The target is a glutaredoxin-like domain from Actinopolyspora. The site of interest spans several strands, a neighbouring helix and their connecting loops, where acidic side chains surround a small hydrophobic patch. The binder is an antibody Fv.

Target sequence: MSETATHEVTLLVRRDCPACDTAAAEIDGVCSEMGVSWSTSDVDADAELRAEYGDRVPVILVDGVEHGFWKVEPQRLRAALAR

Starting binder: VH: QVQLVQSGAEVKKPGSSVKVSCKASGGIFKLSIISWVRQAPGQGLEWMGWIIVIRGIANYAQKFQGRVIITADESSNTAYMELNSLKSEDTAVYYCAKSPPPFIDPDGRIANLRFSIWGQGTMVTVSS VL: DIVLTQTPLSLPVSLGDQASISCRSSQSLLDSRGDSALHWYLQKPGQSPKLLIYKGSKRKSGVPDRFSGSGSGTDFTLKISRVEAEDLGVYFCSQGLDIDNITFGAGTKLELK

All structures and binding effects described here are computed predictions, and none has been measured. H: and L: mark the binder's heavy and light chains, each numbered sequentially, while target residues carry no prefix. Each design is built on and compared with the best so far, called the template.

## Design 1: H:P101I

H:P101, in CDR-H3, nestles against L49, Y53 and L61, and its backbone hydrogen-bonds to Y53. What happens with another hydrophobic residue, as in H:P101I?

Result: Predicted binding is reduced, so the starting binder remains the template. Isoleucine keeps the hydrogen bond but lies against G64 instead of the three hydrophobic side chains. Shape seems to matter here as well as hydrophobicity.

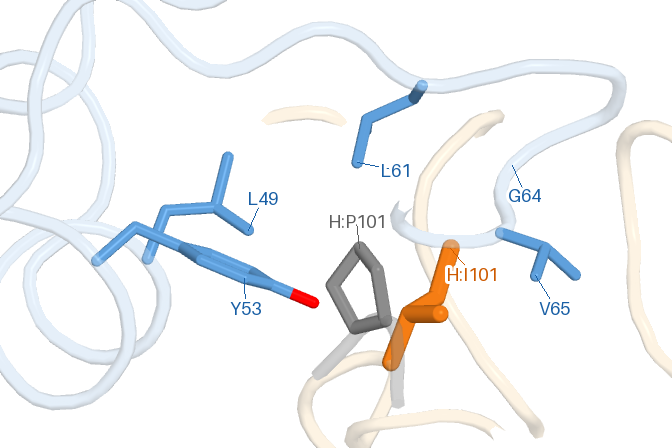
H:P101I near L49, Y53, L61 and G64, with the old side chain gray, the new one orange and target residues blue. Here and below, any dashes link polar atoms that lie close in one sampled model; a bond that most other predictions lack is treated as absent in the text.

## Design 2: H:P100G

The preceding proline, H:P100, rests on E48 and E52 of the helix. How does H:P100G fare?

Result: It scores below the template. Glycine only grazes E48, and H:P101 loses its L61 contact and its hydrogen bond to Y53. The rigid ring probably helps position its neighbour.

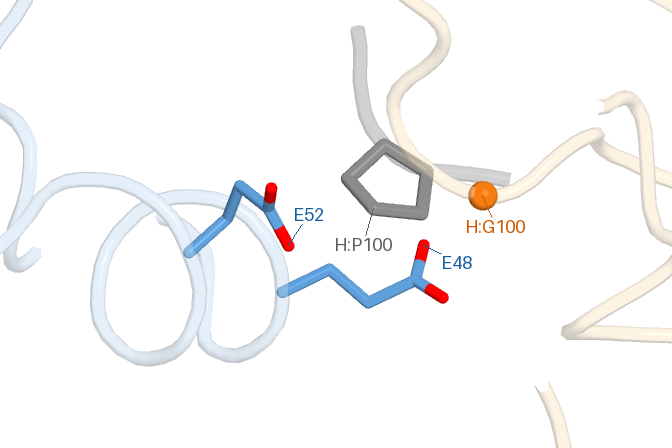
H:P100G beside target residues E48 and E52.

## Design 3: H:G27K, H:L31F, H:I104L

In CDR-H1, H:G27 brushes A45 and D46, and H:L31 touches T10. In CDR-H3, H:I104 contacts V65 and forms a backbone-to-backbone hydrogen bond with E66. What do H:G27K, H:L31F and H:I104L do together?

Result: They are predicted to impair binding severely. The complex cannot be modelled reliably, so no contacts explain the drop, and no single edit can be blamed.

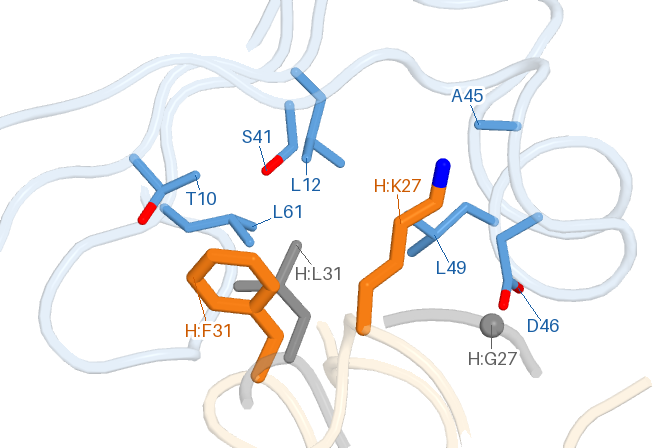
H:L31F and H:G27K, with target residues including T10, A45 and D46.

## Design 4: H:R55L

H:R55, in CDR-H2, lies against D63, forms a salt bridge with it and hydrogen-bonds to the backbone of T6. What follows from H:R55L?

Result: The edit is expected to hurt binding. Leucine still touches D63 but can make neither polar interaction, which likely accounts for the loss.

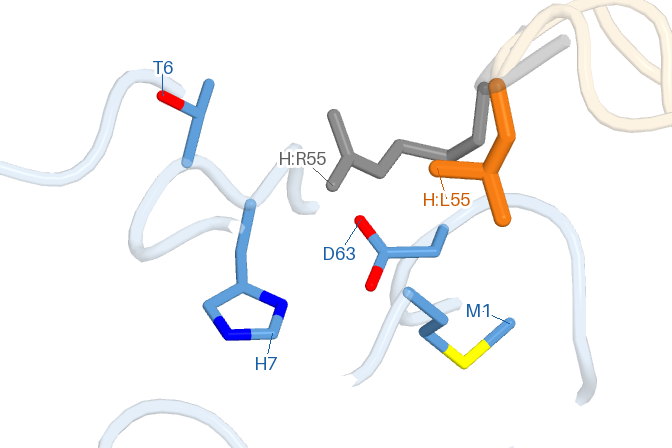
H:R55L near target residues T6, H7 and D63.

## Design 5: H:P102N

The backbone of H:P102, in CDR-H3, hydrogen-bonds to Y53 and to the backbone of E66. What does a polar, more flexible residue do in H:P102N?

Result: Predicted binding is greatly reduced. Asparagine touches and hydrogen-bonds to E52, but the binder shifts and H:P101 loses its hold on Y53. Proline may keep the loop aligned with the target's strand.

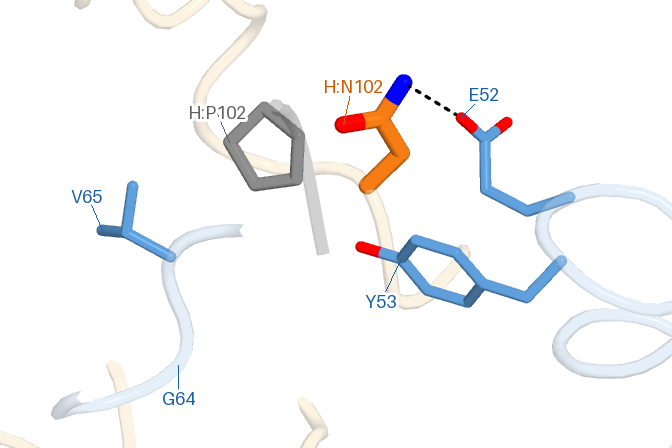
H:P102N among target residues E52, Y53, G64 and V65.

## Design 6: H:K98H, H:R114H, L:R33K

In CDR-H3, H:K98 forms salt bridges with D46 and E48, and H:R114 forms one with E52. L:R33, in CDR-L1, pairs with E66 but sits near the positive R56. How do H:K98H, H:R114H and L:R33K fare together?

Result: Predicted binding is improved, and this design becomes the template. All those salt bridges disappear: H:H98 rests on E48, H:H114 hardly reaches E52, and L:K33 makes no lasting contact. Meanwhile H:V2 meets E48, H:P102 meets V65 and H:F103 meets Y53. The shorter, mostly neutral histidines may let the loop settle differently, though this design alone cannot separate the three edits.

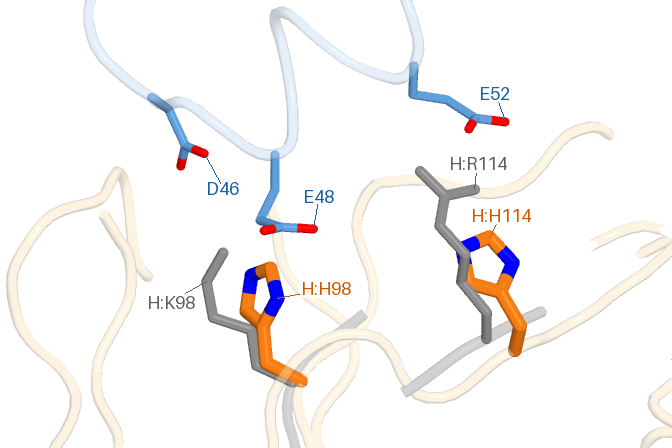
H:K98H and H:R114H with target residues D46, E48 and E52.

## Design 7: H:P101F, H:F103L, H:I117V

Within CDR-H3, H:P101 occupies the hydrophobic patch, H:F103 touches Y53 and E66, and H:I117 touches E48. What comes of resizing them with H:P101F, H:F103L and H:I117V?

Result: The design scores far below the template and has no dependable placement on the target. Losing the proline is a plausible cause, given design 1, but the other edits may contribute.

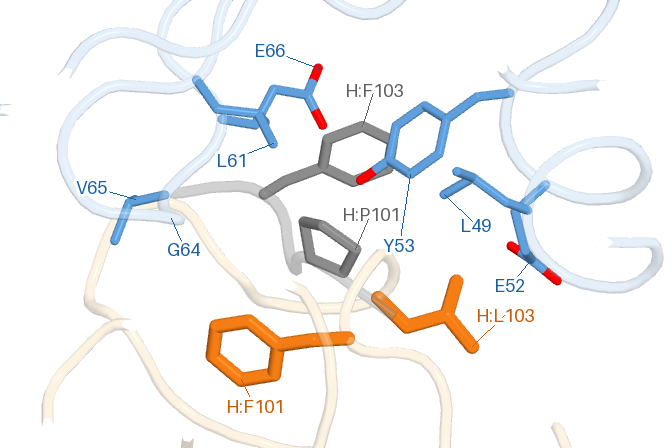
H:P101F and H:F103L, with target residues including L49, Y53, L61 and E66.

## Design 8: H:R55G, H:P101M, H:F103A

H:R55 holds T6 and D63, H:P101 meets L49, Y53 and L61, and H:F103 leans on Y53 and E66. What if flexible methionine enters through H:P101M, while H:R55G and H:F103A trim the other two?

Result: Predicted binding is sharply reduced, and no reliable complex emerges. Three contacting side chains change at once, so their shares in the loss are unknown.

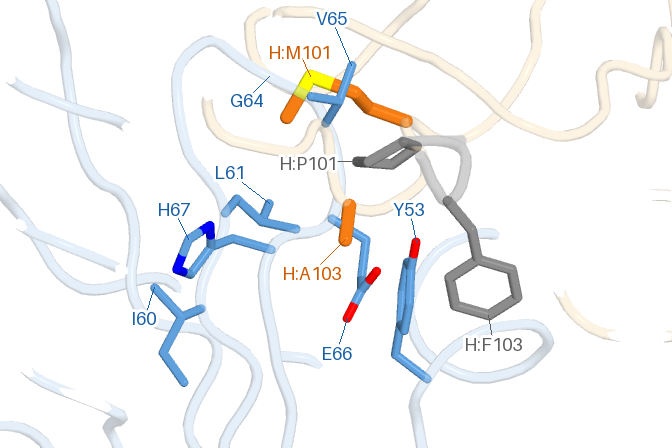
H:P101M and H:F103A, overlaid on the template's pose, near Y53, L61, V65 and E66.

## Design 9: L:K33R

L:K33 has no stable partner on the target. What happens when L:K33R restores the starting residue?

Result: This design scores above the template and replaces it, keeping both histidines. Arginine regains its salt bridge with E66, despite the nearby R56. H:I104 gains a backbone hydrogen bond with E66 and a contact with H67, and H:I110 returns to V65, although H:F103 leaves Y53. Arginine's longer reach probably secures this edge of the interface, and design 6 apparently gained in spite of its lysine.

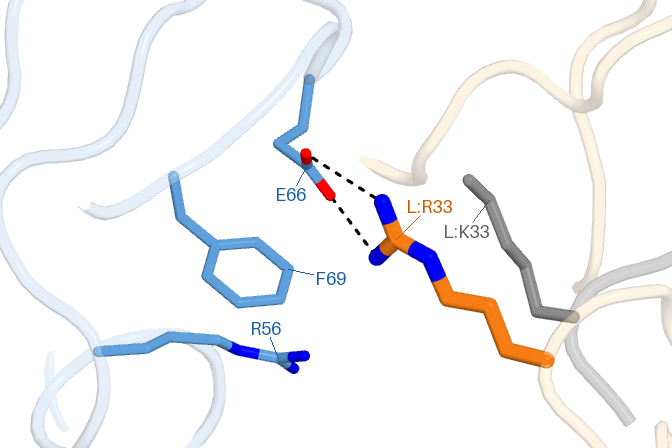
L:K33R with target residues R56, E66 and F69.

## Design 10: H:I28R

H:I28, in CDR-H1, rests against D46 and hydrogen-bonds to it through the binder's backbone. How does H:I28R, a positive charge near this acid, fare?

Result: It is expected to hurt binding badly. Arginine keeps both D46 interactions, touches L49 and hydrogen-bonds to S41, but forms no salt bridge. H:I104 loses H67, yet the contacts hardly explain so large a drop.

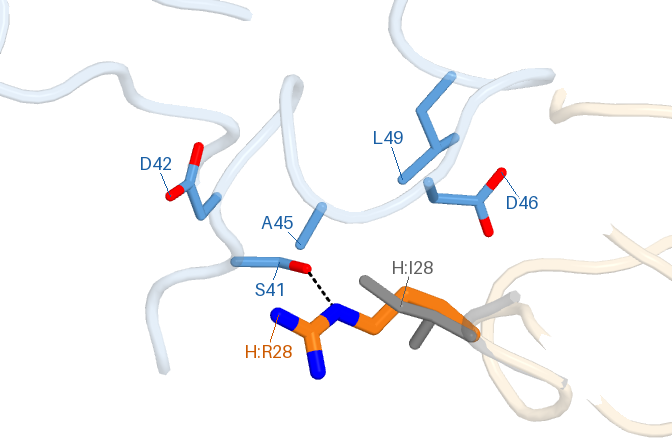
H:I28R near target residues S41, D46 and L49.

## Design 11: H:I28D, H:P100V, H:F103V

H:I28 contacts D46, H:P100 lies on E48 and E52, and H:F103 touches E66. What is the combined effect of H:I28D, H:P100V and H:F103V?

Result: The combination scores far below the template. H:D28 loses D46 and only skims T40 and S41, H:V100 keeps just E48, and H:V103 leaves E66. Thinner packing and an added negative charge near an acidic surface could both contribute.

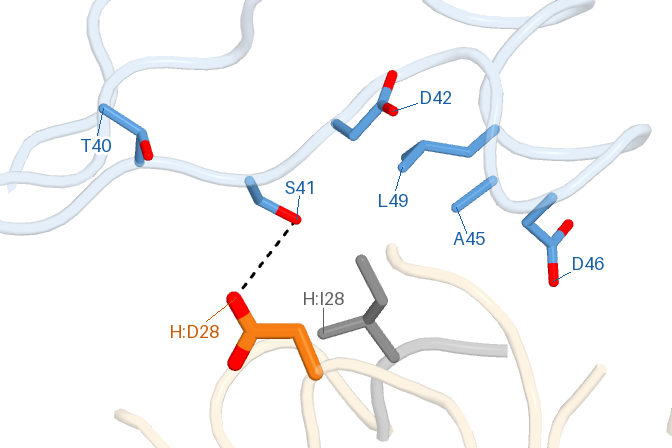
H:I28D near target residues T40, S41, D42 and D46.

## Design 12: H:I52T, H:I54L, L:K60F

In CDR-H2, H:I52 lightly touches D63, G64 and V65, while H:I54 sits against E8 and D63. L:K60, in CDR-L2, forms a salt bridge with E48. Where do H:I52T, H:I54L and L:K60F lead?

Result: Predicted binding is greatly reduced, leaving the binder's position uncertain. Phenylalanine cannot form the salt bridge, but that effect cannot be separated from the heavy-chain edits.

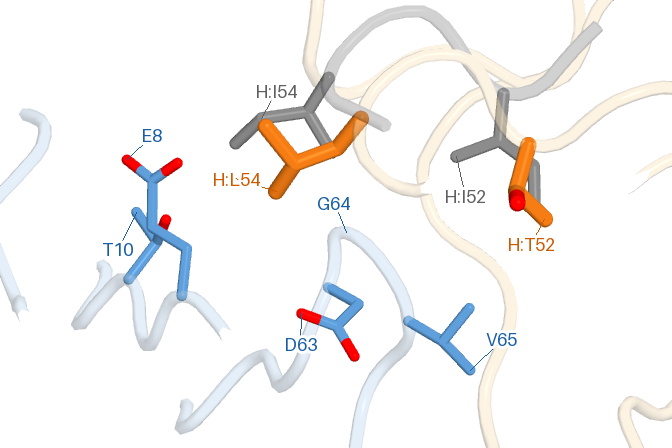
H:I54L and H:I52T near target residues E8, D63, G64 and V65.

## Design 13: H:P101E

H:P101 still sits among L49, Y53 and L61. What does a charged side chain do there, in H:P101E?

Result: The edit is predicted to impair binding severely, and no trustworthy complex is obtained. Glutamate removes the ring, and its charge is probably costly to bury in a hydrophobic patch bordered by acids.

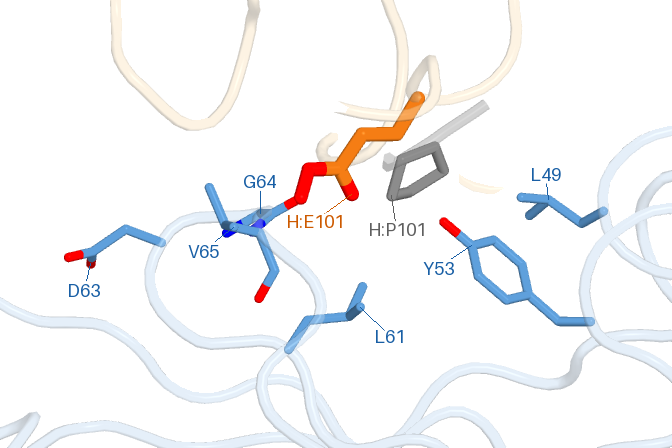
H:P101E near target residues L49, Y53, L61 and D63.

## Design 14: H:L31Y

H:L31 touches T10 on one of the target's strands. How does H:L31Y, with its aromatic ring and hydroxyl, compare?

Result: It scores far below the template. Tyrosine hydrogen-bonds to T10 and S41 and presses against both and L49, while H:I104 loses H67. The local gains do not explain the outcome, though extra bulk might disturb the fit elsewhere.

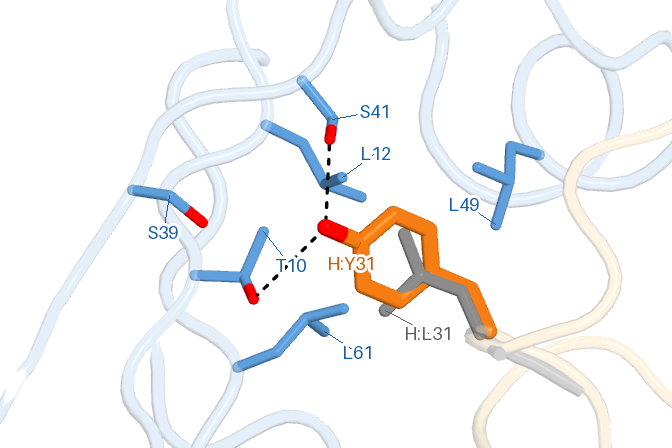
H:L31Y near target residues T10, S41 and L49.

## Design 15: H:P101V

Valine is nonpolar and close to proline in size. What does H:P101V do at the contact with L49, Y53 and L61?

Result: Predicted binding is sharply reduced, with no reliable bound arrangement. Taken with the isoleucine and glutamate edits, this suggests that the position depends on proline's ring shape and backbone constraint.

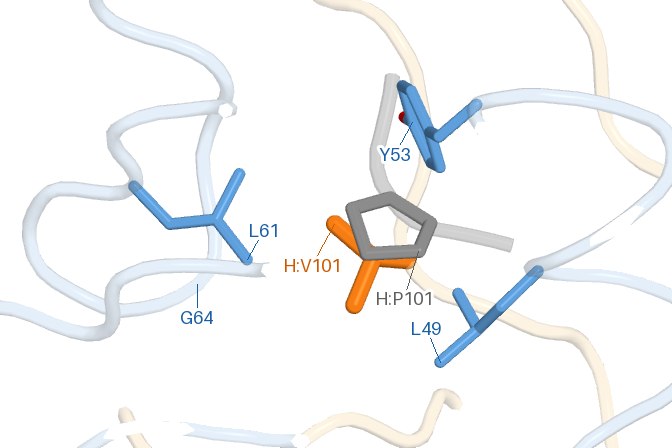
H:P101V with target residues L49, Y53, L61 and G64.

## Design 16: H:G26P

H:G26, in CDR-H1, makes only glancing contact with A45. What happens when H:G26P stiffens this spot?

Result: The edit is expected to hurt binding considerably. Proline finds no consistent contact, H:I28 loses its hydrogen bond to D46, and H:V2 and H:P100 leave E48. The loop may need a backbone shape that glycine allows and proline forbids.

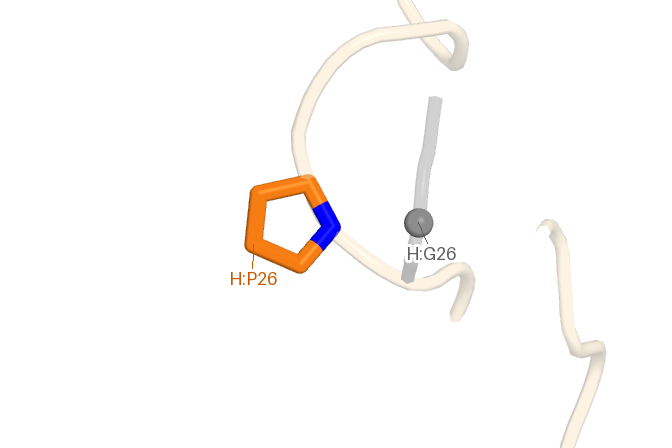
H:G26P, with the template overlaid on the new pose and no target residue close enough to draw.

## Design 17: H:I28Q

H:I28 meets D46 through both side chain and backbone. How does a neutral polar replacement, H:I28Q, fare?

Result: It scores below the template. Glutamine keeps the backbone hydrogen bond and adds one to S41, but no longer rests on D46, and H:I104 loses H67. As with arginine, reaching toward S41 may come at the expense of the wider fit.

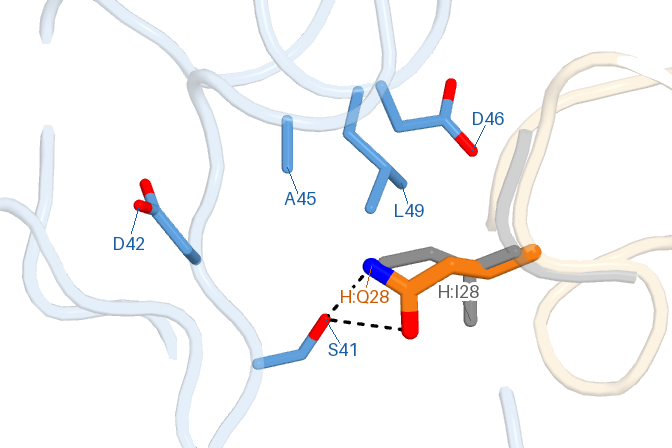
H:I28Q near target residues S41, D46 and L49.

## What the predictions favor

The best binder overall is design 9, which scores far above the start and has a confidently modelled interface. It differs from the start only by H:K98H and H:R114H. The credit belongs to the pair, since neither is tested alone.

Final sequences: VH: QVQLVQSGAEVKKPGSSVKVSCKASGGIFKLSIISWVRQAPGQGLEWMGWIIVIRGIANYAQKFQGRVIITADESSNTAYMELNSLKSEDTAVYYCAHSPPPFIDPDGRIANLHFSIWGQGTMVTVSS VL: DIVLTQTPLSLPVSLGDQASISCRSSQSLLDSRGDSALHWYLQKPGQSPKLLIYKGSKRKSGVPDRFSGSGSGTDFTLKISRVEAEDLGVYFCSQGLDIDNITFGAGTKLELK

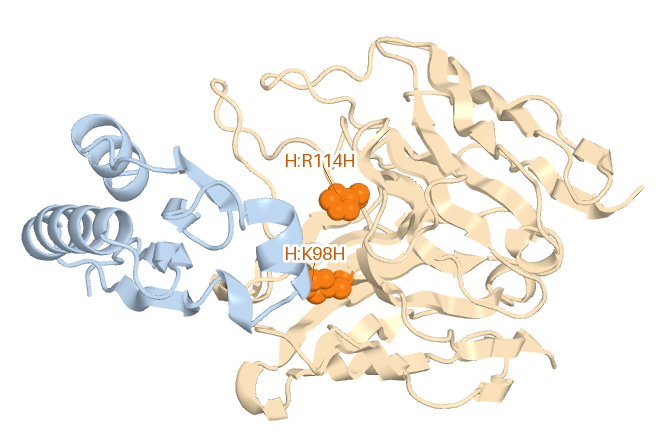
The final complex, with the target pale blue, the binder pale orange and the side chains changed by H:K98H and H:R114H as orange spheres.

The predictions favor a proline-rich CDR-H3 at the centre of the interface: H:P100 against the helix, H:P101 on L49, Y53 and L61, and H:P102 pairing with the backbone of E66. Hydrophobic H:F103, H:I104 and H:I110 extend this contact along V65 to H67, although their individual importance is untested.

Positive charge is favored selectively. Arginine suits H:55, facing D63, and L:33, facing E66, while L:K55 and L:K60 pair with E52 and E48. At H:98 and H:114, two histidines are preferred to the original lysine and arginine, despite the lost salt bridges.

In CDR-H1, the predictions favor glycine at H:26 and the aliphatic H:I28 and H:L31. They argue against replacing the CDR-H3 prolines, stiffening H:26, or putting longer polar side chains at H:28 and H:31, where every new hydrogen bond to S41 comes with weaker predicted binding.